The target is adenosylcobinamide kinase from Eubacteriales.

Target sequence: MNCELKNASHFITKGCLNLILIFGGAYSGKLSFVKEKFGILDEEVLTLDNIDNLEIDFSKKVINNFHMFTYKMSLENKDPLQYILENKDLFKEKIIISDDICQGIVPLKKEDRFWRENTGRCLQYISSNSKAIYRVFCGIPMVIKDDE

Starting minibinder sequence: SREERAREVFEELAAKFRELREEIESGGASEEVYRQYYNIQQDLREFVEEFGDEEMRREYRELMQ

This is the structural model for those sequences.
Amino acid sequence: MNCELKNASHFITKGCLNLILIFGGAYSGKLSFVKEKFGILDEEVLTLDNIDNLEIDFSKKVINNFHMFTYKMSLENKDPLQYILENKDLFKEKIIISDDICQGIVPLKKEDRFWRENTGRCLQYISSNSKAIYRVFCGIPMVIKDDE
Amino acid sequence: SREERAREVFEELAAKFRELREEIESGGASEEVYRQYYNIQQDLREFVEEFGDEEMRREYRELMQ
Repeated sequence: MNCELKNASHFITKGCLNLILIFGGAYSGKLSFVKEKFGILDEEVLTLDNIDNLEIDFSKKVINNFHMFTYKMSLENKDPLQYILENKDLFKEKIIISDDICQGIVPLKKEDRFWRENTGRCLQYISSNSKAIYRVFCGIPMVIKDDE
Repeated sequence: SREERAREVFEELAAKFRELREEIESGGASEEVYRQYYNIQQDLREFVEEFGDEEMRREYRELMQ
């Protein structure tokens, strides 16, 4: 498995998709911050808020509620990180907004723990491939990473 | 610096927390104020846990009394 990943990278440079990651608690004002900071129009935003339709529309610049996509994948016993790796070109230069479900009270259900693990792995990868990272606390942004 | 920014963010969160607490204590606070109050308590705890130094953790404990 590791050898196959190494061999498959012959024209993909390691680790840079020029992503921007915004994360924080539910209702922390993440989307409002993104719209103001980056001049994003409403039509440029995909909000993943319908459990019956959590497919990523790559024509949008902003993927809001990314944690819901990882939720769908986790329920289907699929690996959302593998999905990102297989679709790197489509993810390039996207703005990813996610709730931070990896913090706080440990979930009681096993399925929710799996979701938490999958989302954490995805956010770690996205962070490593982001040119800027913001954490939002009650409408207040904290810059974690910003490549000037 | 990162430390200076962390202090600024903490002071802002603490100020907002005090405002919400005062609204609740004065009575008649809306459902939205209660929701914001619960949210900011979680955000303060998480912020201090991740970015707090010893002084900020002490201030946080005093604030939550």

All structures here are models, and every effect on binding is predicted from them rather than measured.

## Mutant 1: Asp43Leu

The Asp43Leu mutant should bind the target less avidly than the starting design, which remains the incumbent. Asp43, in binder helix 2, rests against target Phe137 and Cys138 and hydrogen-bonds to the Cys138 backbone. The mutant cannot be placed reliably, but a leucine side chain cannot form that bond, which may explain the loss.

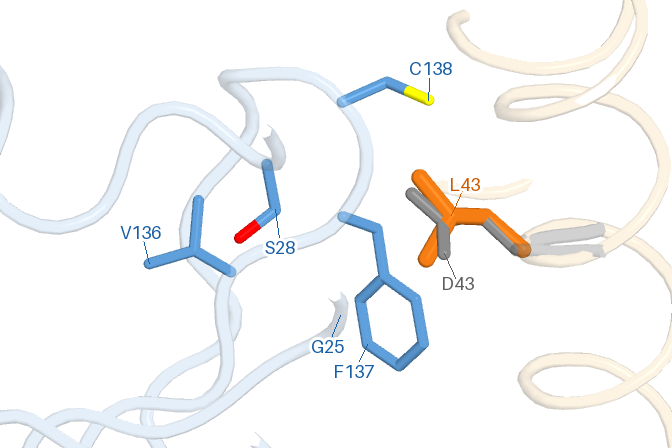
Asp43Leu overlaid on the earlier pose, with the old side chain gray, the new one orange and target residues, including Phe137 and Cys138, blue. Throughout, dashed lines are the polar contacts of just the one model drawn; the text counts only contacts that most of the models share.

## Mutant 2: Arg5Gln, Phe51Tyr

The Arg5Gln/Phe51Tyr variant is predicted to bind better and becomes the incumbent. In helix 1, Gln5 keeps the contact with target Met142, touches Val143 and moves its backbone hydrogen bond from Pro141 to Val143. In helix 2, Tyr51 retains target Phe137 and Met142, loses Ile144 and hydrogen-bonds to Arg135. Either new polar group could be responsible.

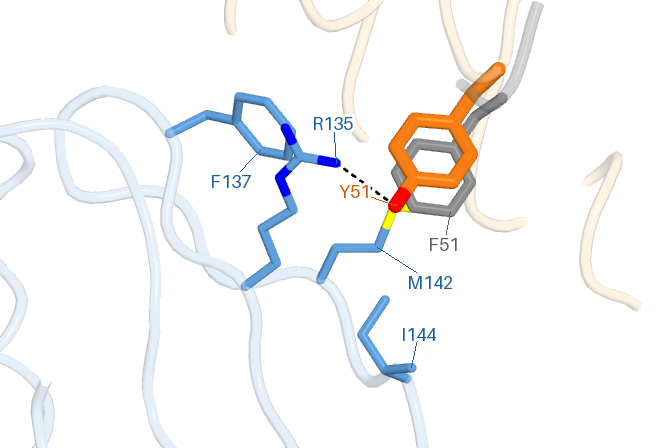
Phe51Tyr beside target Arg135, Phe137, Met142 and Ile144.

## Mutant 3: Ile40Trp

For Ile40Trp, the prediction is worse binding. The helix 2 isoleucine touches target Cys138, and tryptophan also reaches Ile140. However, hydrogen bonds from binder Lys16 to the target Cys138 backbone and from binder Tyr51 to target Arg135 disappear, suggesting that the bulky ring shifts the binder.

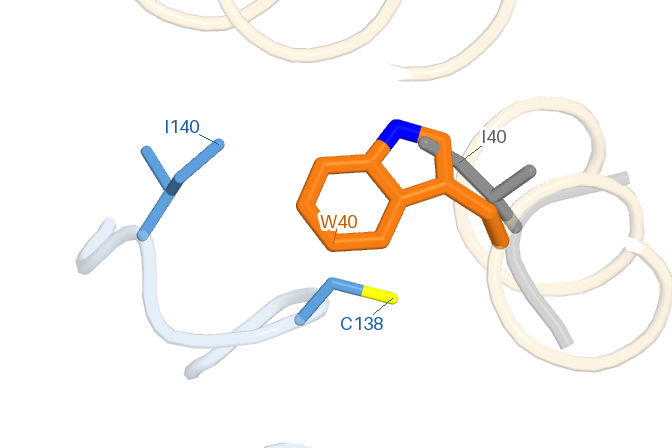
Ile40Trp near target Cys138 and Ile140, with the old binder overlaid on the new pose.

## Mutant 4: Glu46Asp, Glu50Tyr

With Glu46Asp and Glu50Tyr in helix 2, the binder is predicted to underperform the incumbent. Position 46 only grazes the target in either form, whereas Glu50 has a salt bridge to target Arg135 that gives way to a glancing contact with Gln103. Losing this charge pair is the likelier cause, although neither substitution is tested alone.

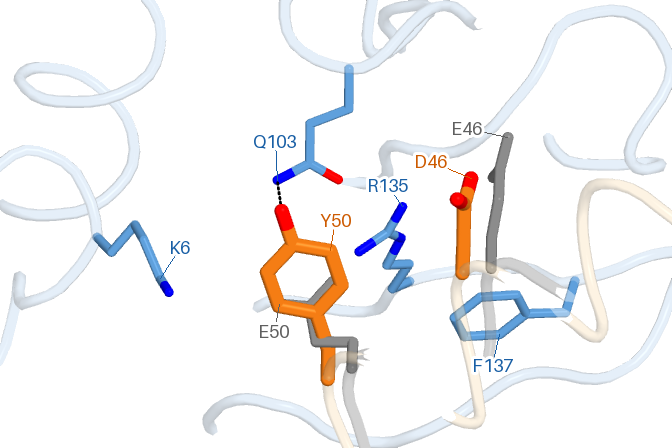
Glu46Asp and Glu50Tyr with target Gln103, Arg135 and Phe137.

## Mutant 5: Glu12His, Tyr51Trp

The Glu12His/Tyr51Trp mutant is expected to bind far less avidly than the incumbent. Binder Glu12, in helix 1, lies against target Ile140, while binder Tyr51 meets target Arg135, Phe137 and Met142. Tryptophan may be too large for that site, but the mutant has no dependable pose in which to check this.

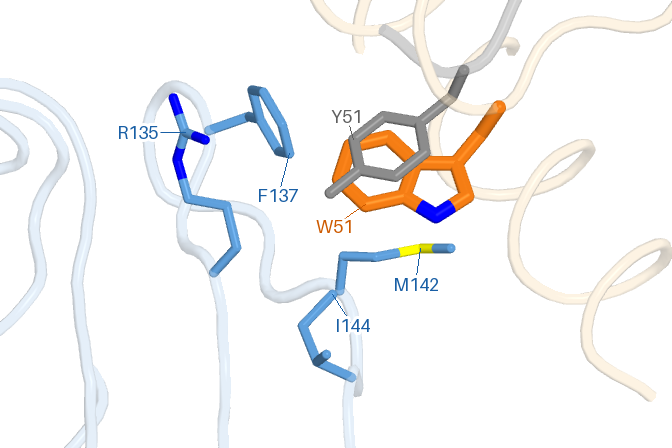
Tyr51Trp among target Arg135, Phe137, Met142 and Ile144.

## Mutant 6: Ala6Met, Val9Ile, Leu13Trp, Lys16Gln

The Ala6Met/Val9Ile/Leu13Trp/Lys16Gln variant is dropped, with far worse predicted binding. In the incumbent, this face of helix 1 brushes target Met142, covers Ile140 and Phe137, and hydrogen-bonds to the Cys138 backbone. Enlarging three of its side chains could crowd the interface, though the mutant's placement is too uncertain to single one out.

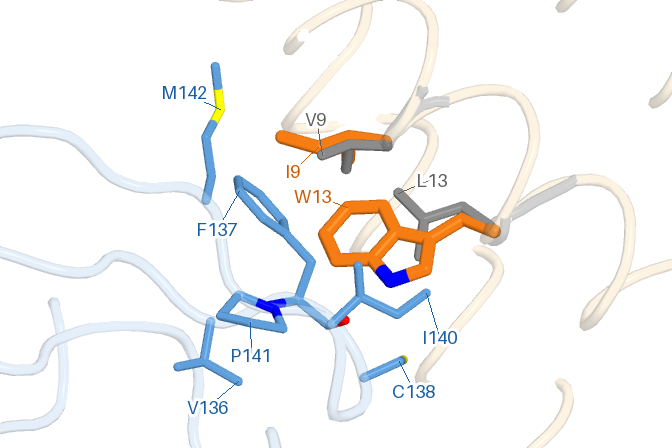
Val9Ile and Leu13Trp overlaid on the earlier pose, near target Phe137, Ile140 and Met142.

## Mutant 7: Asp43Glu

For Asp43Glu, the prediction is better binding, and the substitution is carried forward. Glutamate keeps the hydrogen bond to the target Cys138 backbone but leaves Phe137. Binder Leu13 now touches target Cys138, and binder Asn39 hydrogen-bonds to the target Tyr27 backbone. The longer acid may let the binder settle more favorably, despite losing the contact of its Phe47 with target Met142 and the bond from its Tyr51 to target Arg135.

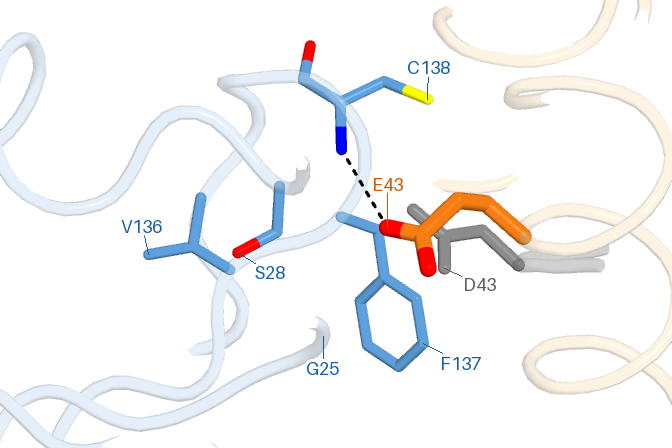
Asp43Glu with target Ser28, Phe137 and Cys138.

## Mutant 8: Arg2Gln, Val9Thr, Glu12Lys, Phe47Trp

With Arg2Gln, Val9Thr, Glu12Lys and Phe47Trp in place, modelled binding falls far below the incumbent's. The original residues touch target Met142 (from position 2), Ile140 (from 9 and 12) and Phe137 (from 47). No trustworthy pose emerges, so a polar threonine on a hydrophobic patch and an oversized tryptophan are only candidate causes.

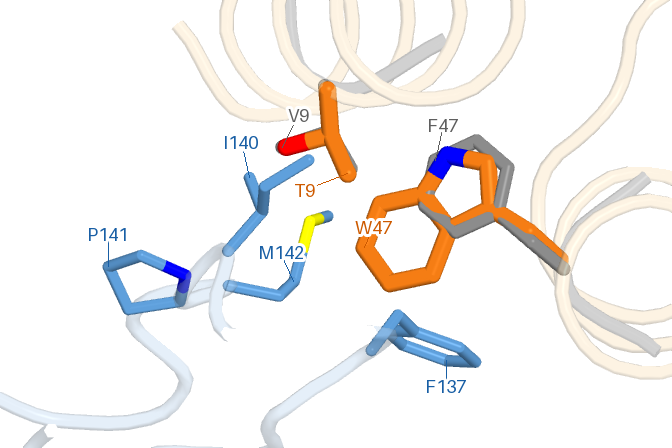
Phe47Trp and Val9Thr overlaid on the earlier pose, beside target Phe137, Ile140 and Met142.

## Mutant 9: Gln5Ile

The Gln5Ile mutant is predicted to bind far less avidly than the incumbent. Isoleucine still touches target Met142 but loses Val143, including the backbone hydrogen bond. Binder Asn39 also loses its bond to target Tyr27, although binder Phe47 regains target Met142. Hydrophobic contact apparently cannot replace a side chain that pairs with the exposed backbone of this strand.

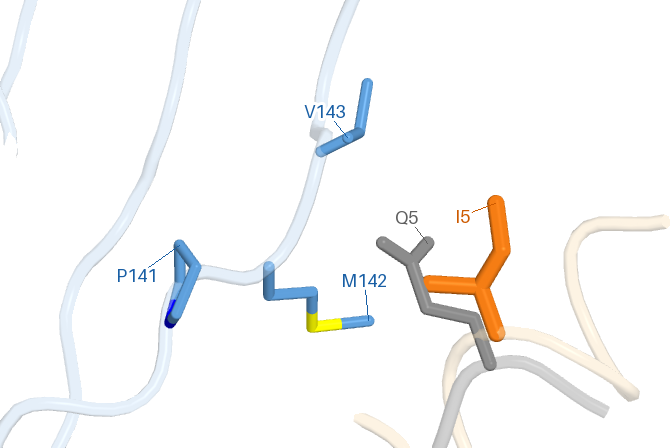
Gln5Ile alongside target Pro141, Met142 and Val143.

## Mutant 10: Gln5Met, Ala6Phe, Phe47Leu, Tyr51Leu

The Gln5Met/Ala6Phe/Phe47Leu/Tyr51Leu variant is dropped, as its computed binding is far worse. The original residues surround target Phe137, Met142 and Val143, while the mutant's contacts are unresolved. Methionine cannot reproduce the glutamine hydrogen bond, and phenylalanine may not fit where alanine skims target Met142, but the effects cannot be separated.

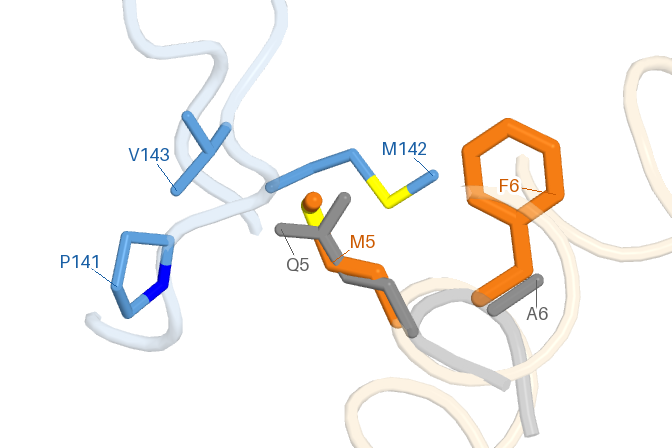
Gln5Met and Ala6Phe overlaid on the earlier pose, near target Pro141, Met142 and Val143.

## Mutant 11: Arg2Met, Val9Ile

For Arg2Met with Val9Ile, the prediction is essentially no change, and the incumbent stays. Methionine lies against target Met142 as arginine does, and isoleucine adds target Met142 to valine's contact with Ile140. The extra hydrophobic contact from helix 1 brings no evident net benefit.

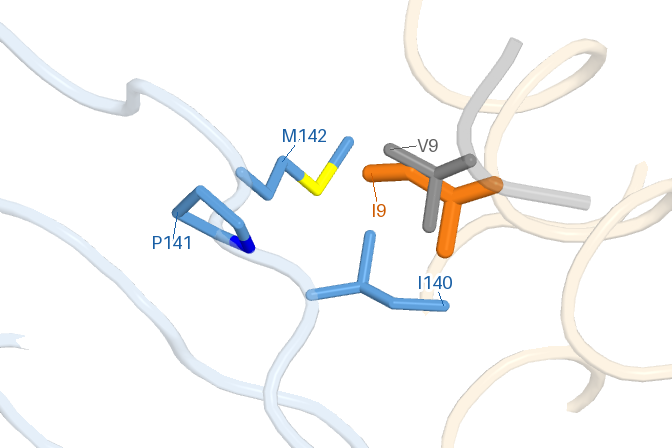
Val9Ile next to target Ile140, Pro141 and Met142.

## Mutant 12: Arg2Met, Gln36Glu, Ile40Val, Phe47Leu

With Arg2Met, Gln36Glu, Ile40Val and Phe47Leu in place, the binder is predicted to outbind the incumbent, and all four are kept. Binder Met2 reaches target Ile144 as well as Met142. In helix 2, Leu47 preserves the contact with target Phe137, Val40 draws back from target Cys138, and position 36 still has no consistent partner.

Elsewhere, binder Val9 gains target Phe137 and Met142, binder Leu13 loses target Phe137 and Ile140, and binder Glu46 forms a salt bridge with target Arg135. Smaller helix 2 side chains may permit this repacking, but no single substitution can be credited.

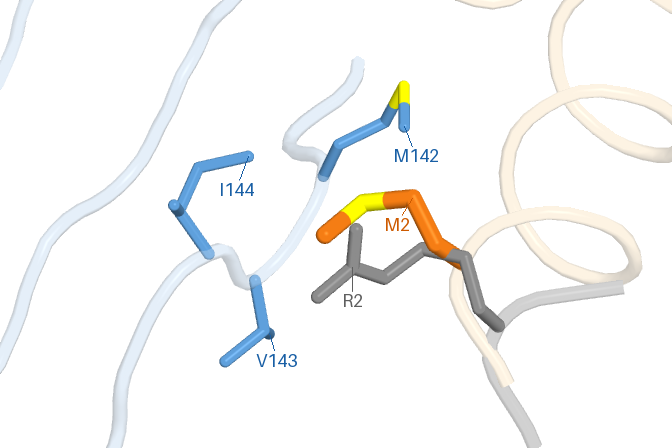
Arg2Met beside target Met142, Val143 and Ile144.

## Mutant 13: Glu43Arg

The Glu43Arg mutant is expected to bind far less avidly than the incumbent. Glutamate now touches target Ser28, Phe137 and Cys138. Arginine keeps the latter two but loses Ser28 and the Cys138 backbone hydrogen bond, while binder Leu13 regains target Ile140. Together with Asp43Leu, this suggests that the target loop needs a hydrogen-bond acceptor, which neither arginine nor leucine supplies.

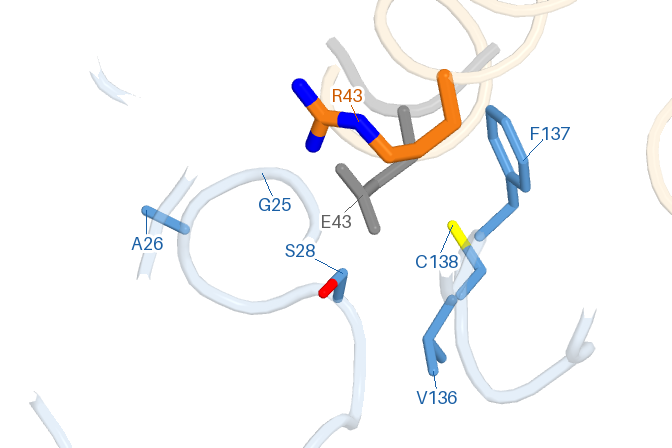
Glu43Arg with target Ser28, Phe137 and Cys138.

## Mutant 14: Leu13Phe, Tyr51Ile

The Leu13Phe/Tyr51Ile variant is predicted to bind far worse and is dropped. Binder Leu13 touches target Cys138, and binder Tyr51 spans target Phe137, Met142 and Ile144. Isoleucine may be too short to cover that patch, or phenylalanine may crowd the loop; without a reliable pose, both remain conjecture.

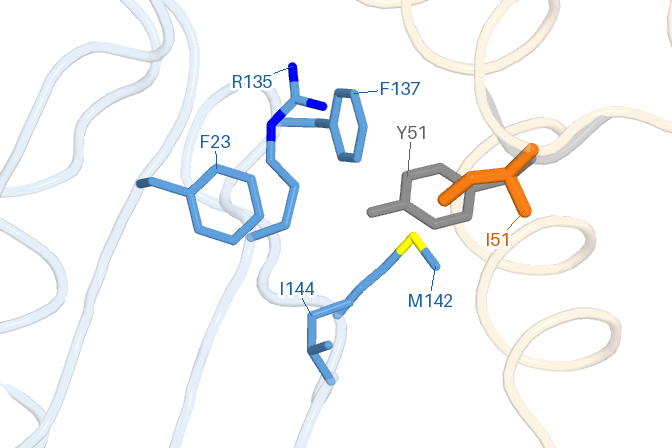
Tyr51Ile overlaid on the earlier pose, among target Phe137, Met142 and Ile144.

## Mutant 15: Leu13Met

For Leu13Met, little change in binding is expected, and leucine stays. Methionine keeps target Cys138 and adds Phe137, while binder Val40 settles against that cysteine. The site seems to accommodate a flexible hydrophobic chain of similar size without rewarding the added contacts.

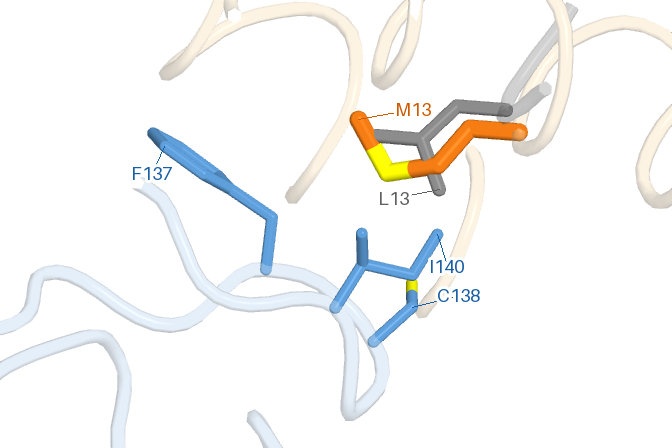
Leu13Met near target Phe137, Cys138 and Ile140.

## Mutant 16: Glu12Gln, Glu43Asp

With Glu12Gln and Glu43Asp in place, the binder is predicted to underperform the incumbent. Binder Gln12 still meets target Ile140, and binder Asp43 keeps the bond to target Cys138 but no longer reaches Ser28. Binder Val9 loses target Met142 and binder Asn39 its bond to target Tyr27, though binder Val40 gains contact with target Cys138. Given the earlier gain from Asp43Glu alone, the shorter acid is the probable cause.

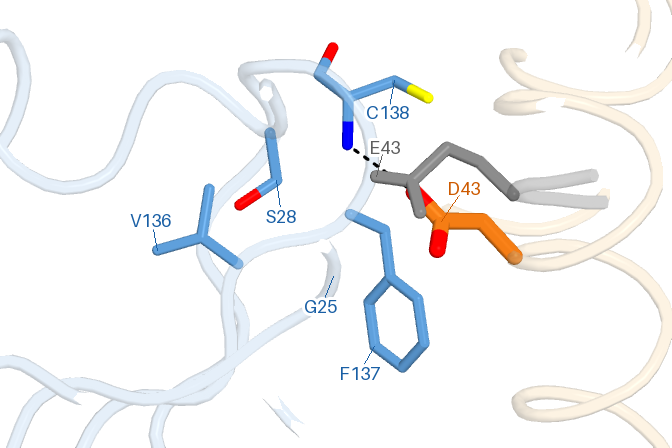
Glu43Asp with target Ser28, Phe137 and Cys138.

## Mutant 17: Glu12Arg

The Glu12Arg mutant is expected to bind about as well as the incumbent, which is retained. Both side chains lean on target Ile140. Tolerance of a charge reversal suggests that this contact relies on the aliphatic stem rather than the charged tip.

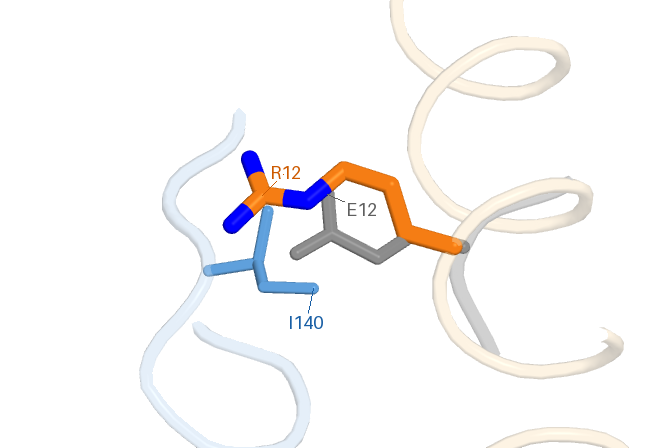
Glu12Arg beside target Ile140.

## Final design

Mutant 12 is the best overall, with far better predicted binding than the start and a confidently modelled interface. It carries Arg2Met, Arg5Gln, Gln36Glu, Ile40Val, Asp43Glu, Phe47Leu and Phe51Tyr.

Final sequence: SMEEQAREVFEELAAKFRELREEIESGGASEEVYREYYNVQQELRELVEEYGDEEMRREYRELMQ

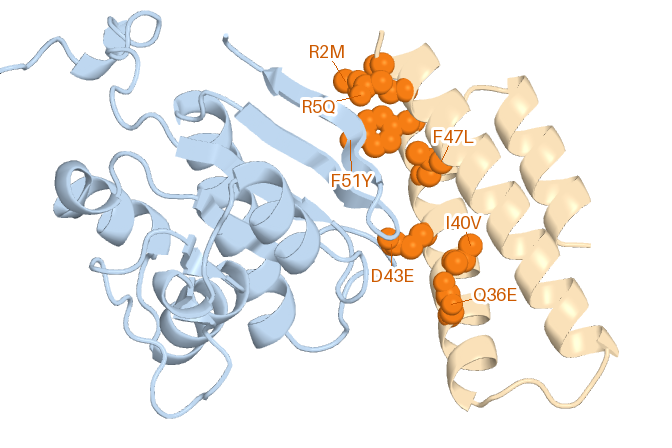
The final complex, with the target pale blue, the binder pale orange and side chains that differ from the start as orange spheres.

## What the target wants

The predictions favor polar side chains that bond to the target backbone around a hydrophobic patch. The clearest cases are glutamine at binder position 5, engaging target Val143, and glutamate at 43, engaging target Cys138. Glutamate outperforms aspartate and comes with a further bond from binder Asn39 to target Tyr27. Acids at binder positions 46 and 50 complement target Arg135.

Target Phe137, Cys138, Ile140, Met142 and Ile144 are best covered here by aliphatic residues at binder positions 2, 9, 13 and 47, plus tyrosine at 51. Position 12 accepts glutamate or arginine, and 13 accepts leucine or methionine.

The predictions disfavor hydrophobic replacements at 5 or 43, arginine at 43 and tryptophan at 40. Aromatic residues at 6 or 13, tryptophan at 47 or 51, and aliphatic residues at 51 also look risky, although each appears only alongside other substitutions.